# Designing a minibinder for an archaeal HIT family protein

The target is a HIT family protein from a Candidatus Woesearchaeota archaeon: MGSPLTPEIIEELKSISQLSVEEQKKVLPSFLKKLTPEQIEYIKNQQLEQQEECLFCSMVNGNIKIKKVYEDLDYLAFLDIKPANPGHTLVIPKEHIQFSTHLTNPKIFDIANRIADSIYKNLGKNTNIFVANGTDAGQRLNHLAVHVIPRDKGDGVTIGWQGKEVKEDELDKIASKIRIEIKEKEPEKEEKADEFIEYDDLRIP

The starting binder is a 77-residue miniprotein with three helices: SSAALLRAIIIMMNFNQGLAYFEEYGDGYDEEDIENYFNRLIRRMEEIYEEEPSDDIEDLLDLMRRRLREFRRARRQ

In silico complex, binder last:
Amino acid sequence: MGSPLTPEIIEELKSISQLSVEEQKKVLPSFLKKLTPEQIEYIKNQQLEQQEECLFCSMVNGNIKIKKVYEDLDYLAFLDIKPANPGHTLVIPKEHIQFSTHLTNPKIFDIANRIADSIYKNLGKNTNIFVANGTDAGQRLNHLAVHVIPRDKGDGVTIGWQGKEVKEDELDKIASKIRIEIKEKEPEKEEKADEFIEYDDLRIP
Amino acid sequence: SSAALLRAIIIMMNFNQGLAYFEEYGDGYDEEDIENYFNRLIRRMEEIYEEEPSDDIEDLLDLMRRRLREFRRARRQ
């Protein structure tokens, strides 16, 4: 009686576990919507107890050899073995954390930025920094990875999208739904910074 | 118990992720590390089965063994 999972939910999850990763990506979103927050938290806690079975956790534990770029008490960075371009680096938490939104602090992004800076200084290349939260965004493993990808002109790496037209009232609705905070600018004697920008536009040199 | 089955399910999901990952990236890794990873996961499933035998856990274990054989065969080609 300690589990919040019903026999029906467990049996469905067993069936899903037997599918390929590609097939799981198709069915997991609908399955997860059936679950209560308590049920999801229970599954997450069981996954945390088994973190050493995770592939990236095995790398953290030294059970799979990697080419390290950075390491501290909480984070590990290493080269992608089949990179988009040479120097493609993965930054992962040592703790088994699935999404960047579950992090308690942003340090992983500081590490990624420092690696991007090192790539610029030592390889002379610009970078993309990329993270996928969830299978629809392209996340391959259930362990967070921040990608730092060196770029070259014409390198065949595709990042882009076809723009979509959206009505102004839809933009207002979406902005309202996702808004976290807008801070008002405090009045100062230096508010002319905004006016200065306007003056700069009008007064070329 | 349902807790044991959930643990087995999570192992199965990690196993599948490992198969997909090493199918794509395996040539860059030490073959012994790959084998030890999968054998460790199978051993964990065996331990769960030994503690709480059930048809459900046996089914997952049999599937793991079959998929590992298929994986090994594909890598030899």

Binder helix 1 runs from the target's N-terminal region, around Ile10 and Leu13, past Gln50 to Leu55 and Arg140. Helix 2 faces target residues Glu52 to Lys65, and helix 3 meets target Lys14 and Gln18.

All structures and outcomes here are computed predictions, with no binding measurements behind them. Every mutation is in the binder, and each variant is compared with the baseline, the best design so far.

## 1. Tyr21Asp

Tyr21Asp likely leaves the binder on par with the baseline. The tyrosine, in helix 1, packs against target Leu55 and Met59, whereas aspartate reaches only Leu55. A short, charged side chain is an unlikely partner for these nonpolar residues, so the tolerance suggests that the ring contributes little. Tyr21 stays.

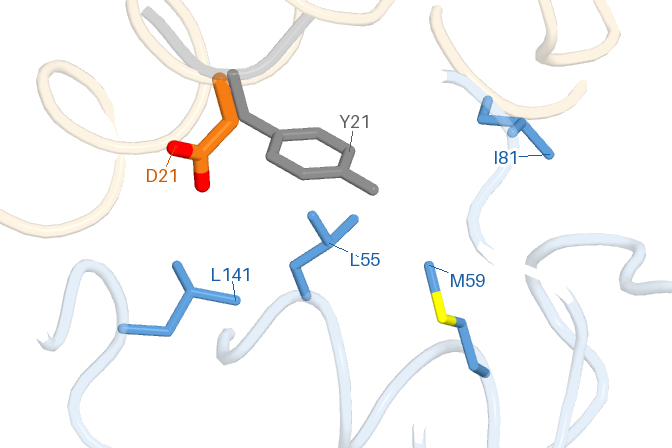
Tyr21Asp beside target Leu55, Met59, Ile81 and Leu141, with the old side chain gray, the new one orange and target residues blue. Throughout, dashed lines are the polar contacts of just the one model drawn; the discussion ignores those that don't recur across predictions.

## 2. Arg7Phe + Arg44Phe

For Arg7Phe + Arg44Phe, the predicted binding outlook is negative. In helix 1, Phe7 keeps the backbone hydrogen bond to target Gln50 and adds packing against Gln46. In helix 2, Phe44 still touches target Glu52 and Glu53 but cannot form the arginine's salt bridges with them. Losing that charge pairing is a plausible cause, although neither mutation is tested alone. Both arginines stay.

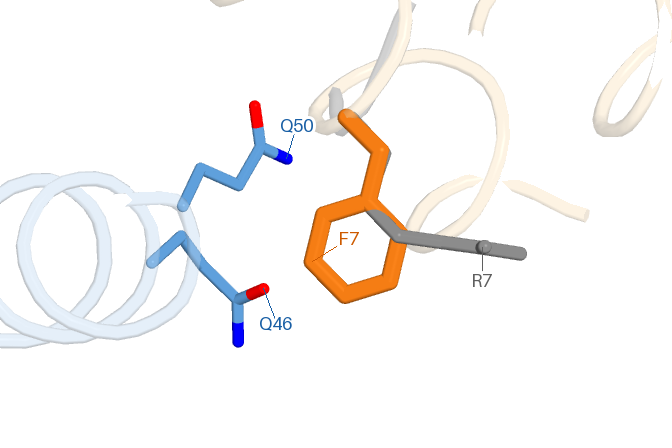
Arg7Phe with target Gln46 and Gln50.

## 3. Ser2Asp + Met13Phe

Ser2Asp + Met13Phe is predicted to make the binder bind better. Met13, in helix 1, packs only on target Ser17, while phenylalanine also reaches Leu13, Ile16 and Gln24. Near the start of the helix, Asp2 rests against target Ile10, which serine only grazes. The ring may fill a partly nonpolar space, and aspartate often stabilizes a helix's N-terminus, so either could contribute. Both enter the baseline.

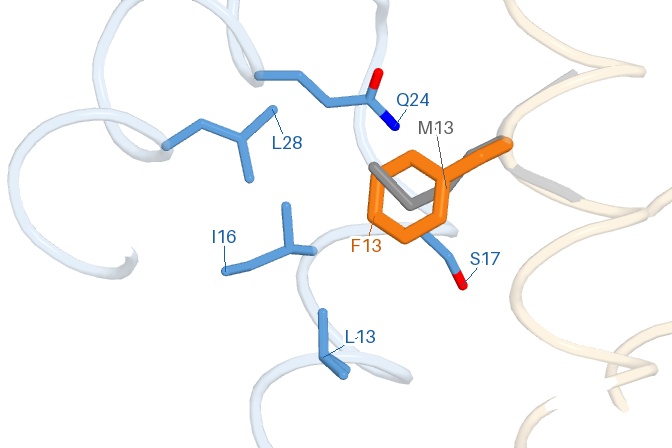
Met13Phe among target Leu13, Ile16, Ser17, Gln24 and Leu28.

## 4. Leu5Val + Gln17Leu

Once Leu5Val + Gln17Leu is introduced, the predicted interaction strengthens. Both helix 1 positions keep their partners: target Ile10 for residue 5 and target Leu141 for residue 17. Leucine may suit that nonpolar neighbor better than a polar amide does, but the contacts change too little to establish a cause. Both mutations are carried forward.

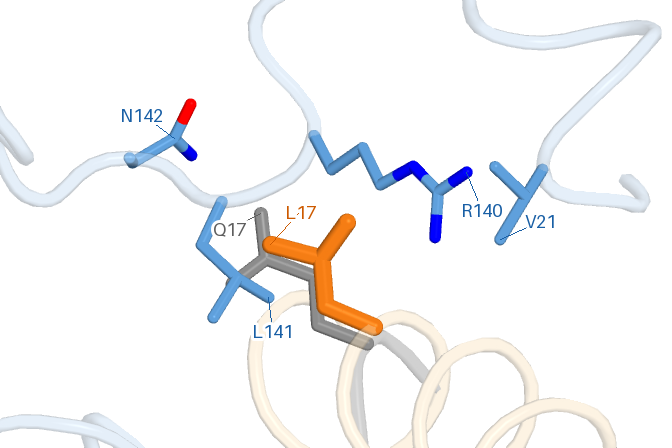
Gln17Leu near target Val21, Arg140, Leu141 and Asn142.

## 5. Val5Phe + Arg7Lys

The Val5Phe + Arg7Lys variant is likely to bind far less avidly than the baseline. Lys7 preserves the arginine's contacts with target Gln46 and Gln50. Phe5 keeps target Ile10 and extends to Lys14, while binder Ile9 loses its contact with that lysine. The ring may crowd its neighbor, though this hardly explains so large a drop. The baseline stands.

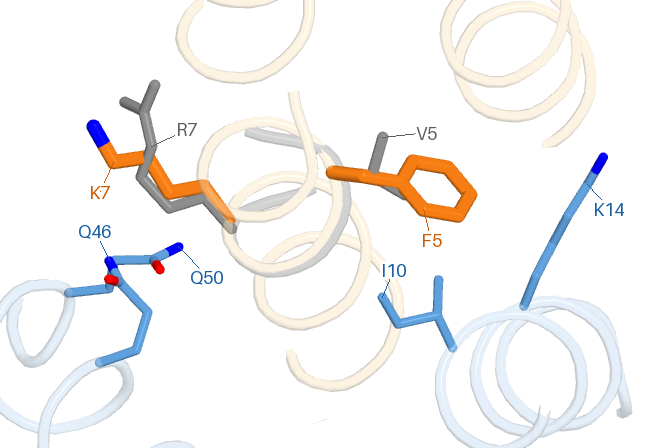
Val5Phe + Arg7Lys with target Ile10, Lys14, Gln46 and Gln50.

## 6. Asn16Thr + Leu41Phe

Asn16Thr + Leu41Phe likely yields a binder comparable to the baseline. Threonine gives up the hydrogen bond from helix 1 to the backbone of target Ser17 and only brushes the surface. In helix 2, Phe41 lies against target Glu53 as leucine does. The bond may be dispensable, or the two effects may cancel. Neither mutation is kept.

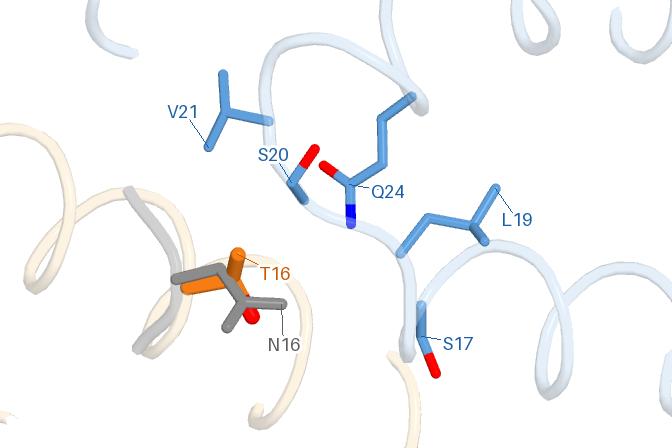
Asn16Thr near target Ser17, Leu19, Ser20, Val21 and Gln24.

## 7. Ile11Thr

With Ile11Thr, the computed outlook for binding is positive. Isoleucine presents a hydrocarbon side chain from helix 1 to charged target Glu53. Threonine retains this packing and hydrogen bonds to both Glu53 and Gln50, and binder Asn14 also gains a hydrogen bond to Glu53. This single mutation earns the credit, probably because its hydroxyl suits the polar surroundings. Thr11 joins the baseline.

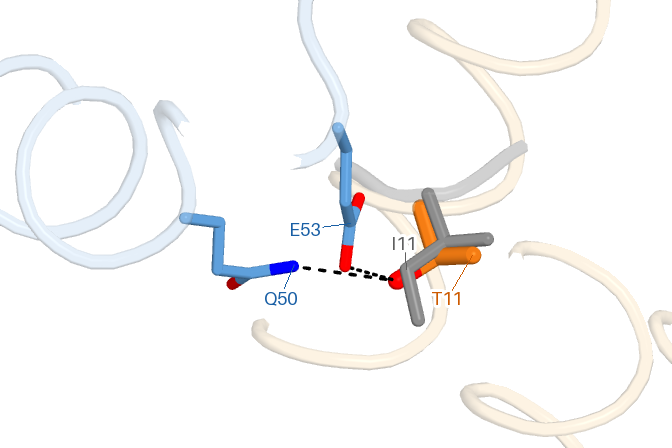
Ile11Thr with target Gln50 and Glu53.

## 8. Ile9Arg + Leu41Ile

Ile9Arg + Leu41Ile makes predicted binding far worse. In the baseline, Ile9 in helix 1 packs on target Leu13 and Lys14, and Leu41 on target Glu53. The variant cannot be placed reliably on the target, so its contacts are unknown. A long, positive side chain beside a leucine and a lysine is plausibly unfavorable, but Ile41 could also contribute. Both are discarded.

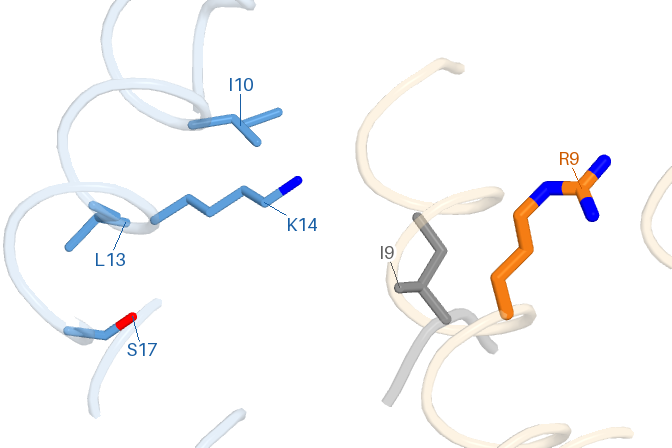
Ile9Arg with target Ile10, Leu13, Lys14 and Ser17.

## 9. Met12Tyr + Asp59Gly

With Met12Tyr + Asp59Gly in place, the modelled interaction weakens. Tyr12, in helix 1, adds target Gln18 to methionine's contact with Ser17. Gly59 loses the salt bridge to target Lys14, and binder Arg67 loses its hydrogen bond to the Gln18 backbone. Glycine may loosen helix 3, or tyrosine may intrude where that helix docks. The baseline is unchanged.

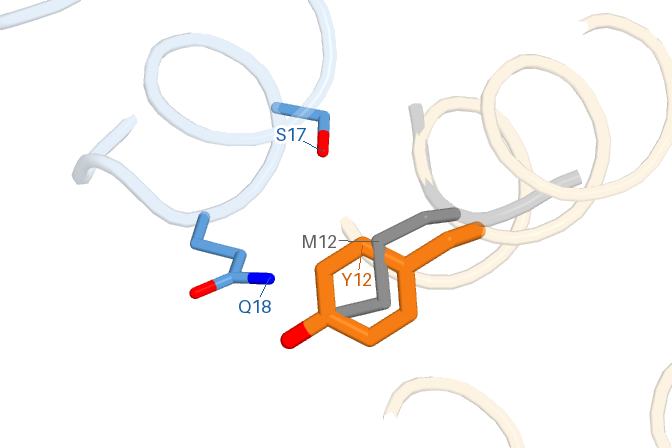
Met12Tyr beside target Ser17 and Gln18.

## 10. Asn14Lys + Asp30Ser

The Asn14Lys + Asp30Ser variant is expected to bind much less tightly than the baseline. Lys14, in binder helix 1, replaces asparagine's hydrogen bond to target Glu53 with a salt bridge and bonds to the backbone of target Gln50. However, binder Thr11 loses its own bond to Glu53, and Ser30, in the loop after helix 1, gives up aspartate's salt bridge to target Lys65. Either loss may outweigh the gains. Neither mutation is adopted.

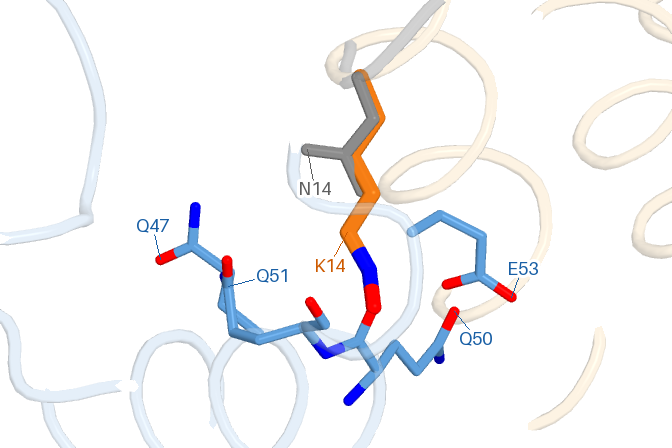
Asn14Lys with target Gln47, Gln50, Gln51 and Glu53.

## 11. Tyr21Trp + Arg40Phe

Tyr21Trp + Arg40Phe likely gives a binder about as good as the baseline. Trp21 keeps target Leu55 and exchanges Met59 for Phe56 and Leu141. In helix 2, Phe40 leaves the arginine's partner, target Asn63, for Glu52 and Glu53. Together with variant 1, this suggests that position 21 accepts very different side chains. The baseline is retained.

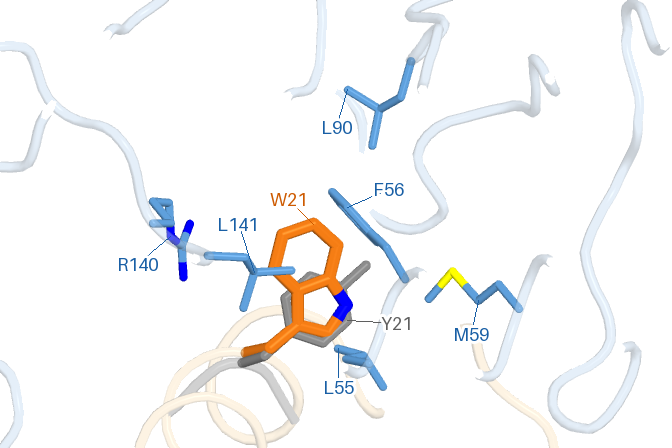
Tyr21Trp among target Leu55, Phe56, Met59, Leu90, Arg140 and Leu141.

## 12. Gly28Leu

The predicted outlook for Gly28Leu is unfavorable. Glycine, at the end of helix 1, lies only loosely against target Ile81, whereas leucine packs on Ile81 and Lys82. The added contact does not explain the decline. Glycine can adopt backbone angles that strain other residues, and the turn into the loop may need that freedom. Gly28 stays.

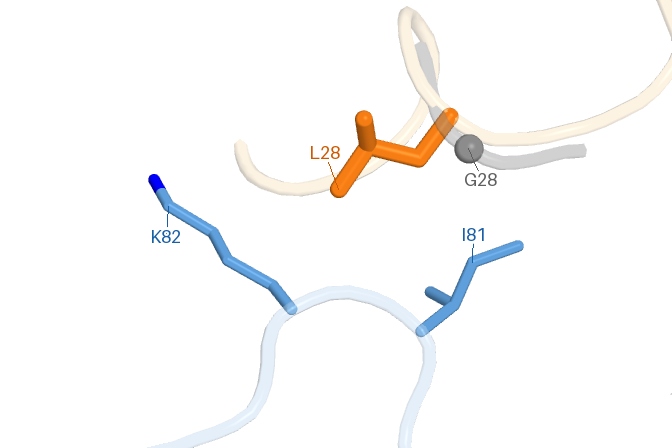
Gly28Leu beside target Ile81 and Lys82.

## 13. Leu6Trp + Tyr21Leu

Leu6Trp + Tyr21Leu is predicted to make the binder bind far worse. The original Leu6, in helix 1, nestles against target Leu5, Tyr42 and Gln46, and Tyr21 against target Leu55 and Met59. No dependable binding arrangement emerges for the variant. Because position 21 tolerates other replacements, an oversized Trp6 is the likelier cause, though this is unproven. Both are dropped.

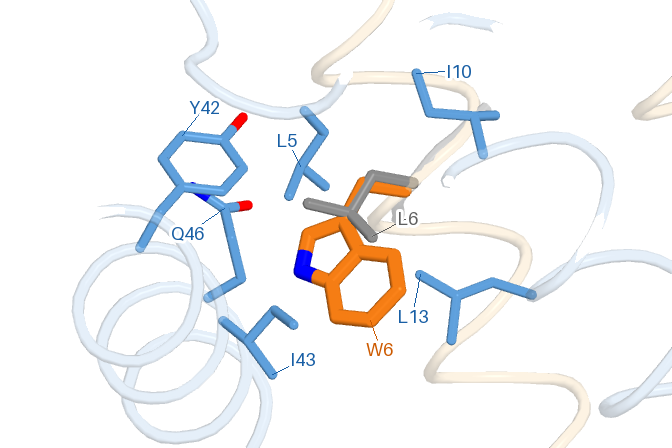
Leu6Trp among target Leu5, Ile10, Leu13, Tyr42, Ile43 and Gln46.

## 14. Asp56Ser + Asp59Ile

After Asp56Ser + Asp59Ile, the predicted interaction remains about the same. Both helix 3 salt bridges to target Lys14 disappear. Ser56 hydrogen bonds to that lysine instead and removes a negative charge near target Glu11, which may compensate, while Ile59 only skims target Gln18. The lost salt bridge at position 59 therefore seems an incomplete explanation for variant 9. The aspartates stay.

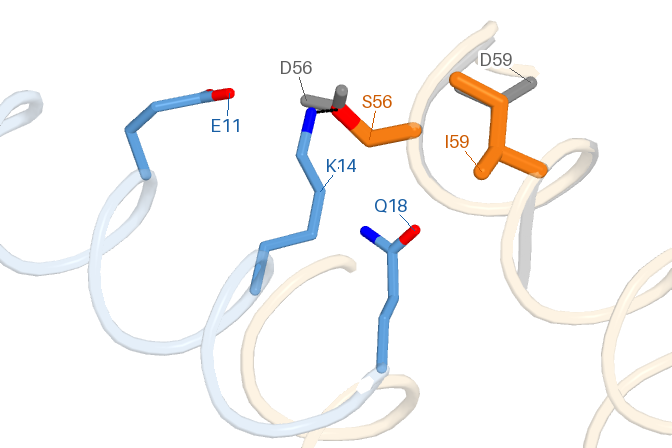
Asp56Ser + Asp59Ile with target Glu11, Lys14 and Gln18.

## 15. Ile9Tyr + Arg67Ser

The Ile9Tyr + Arg67Ser variant is likely to bind far more weakly than the baseline. Tyr9 keeps target Leu13 and Lys14 and adds Ser17. In helix 3, Ser67 loses the hydrogen bond to the backbone of target Gln18, while binder Leu60 parts from Gln18 and Asp59 loses its salt bridge to target Lys14. A bulkier residue 9, a missing anchor or both may displace this helix. Neither mutation is kept.

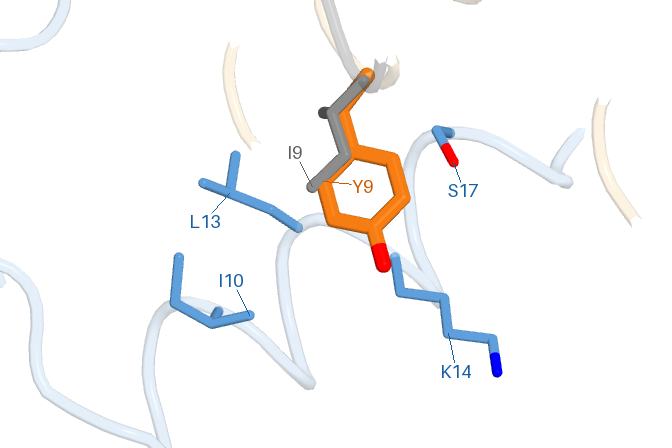
Ile9Tyr with target Ile10, Leu13, Lys14 and Ser17.

## The final design

The best design is variant 7, which carries Ser2Asp + Leu5Val + Ile11Thr + Met13Phe + Gln17Leu: SDAAVLRAIITMFNFNLGLAYFEEYGDGYDEEDIENYFNRLIRRMEEIYEEEPSDDIEDLLDLMRRRLREFRRARRQ

It is predicted to bind far better than the starting design, with a confidently modelled interface. Binder Leu17 now packs on target Val21, and Asp2 makes no steady contact.

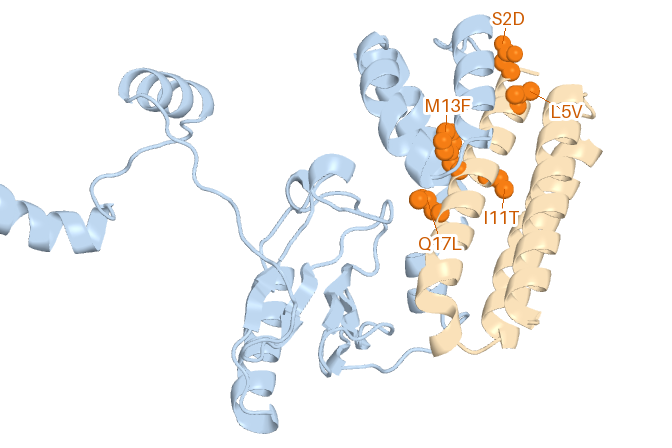
The final complex, with the target pale blue, the binder pale orange and the mutated side chains as orange spheres.

## What this target wants from a binder

Along binder helix 1, the predictions favor aliphatic side chains at positions 5, 6 and 9, against the target's N-terminal region, with an aromatic ring at 13 and leucine at 17. Around target Gln50 and Glu53 they favor compact hydrogen-bonding residues, Thr11 and Asn14. They also support keeping binder Arg44 by target Glu52 and Glu53, Asp30 by target Lys65, and Arg67 by the target Gln18 backbone. Binder positions 16, 21, 40, 56 and 59 appear more forgiving.

The predictions disfavor bulkier residues at binder positions 5, 6 and 9, glycine within helix 3, and leucine in place of Gly28. Most of these preferences are inferred from paired mutations. The clearest evidence comes from Ile11Thr and Gly28Leu, which suggest that matching the target's local chemistry matters more than simply adding contacts.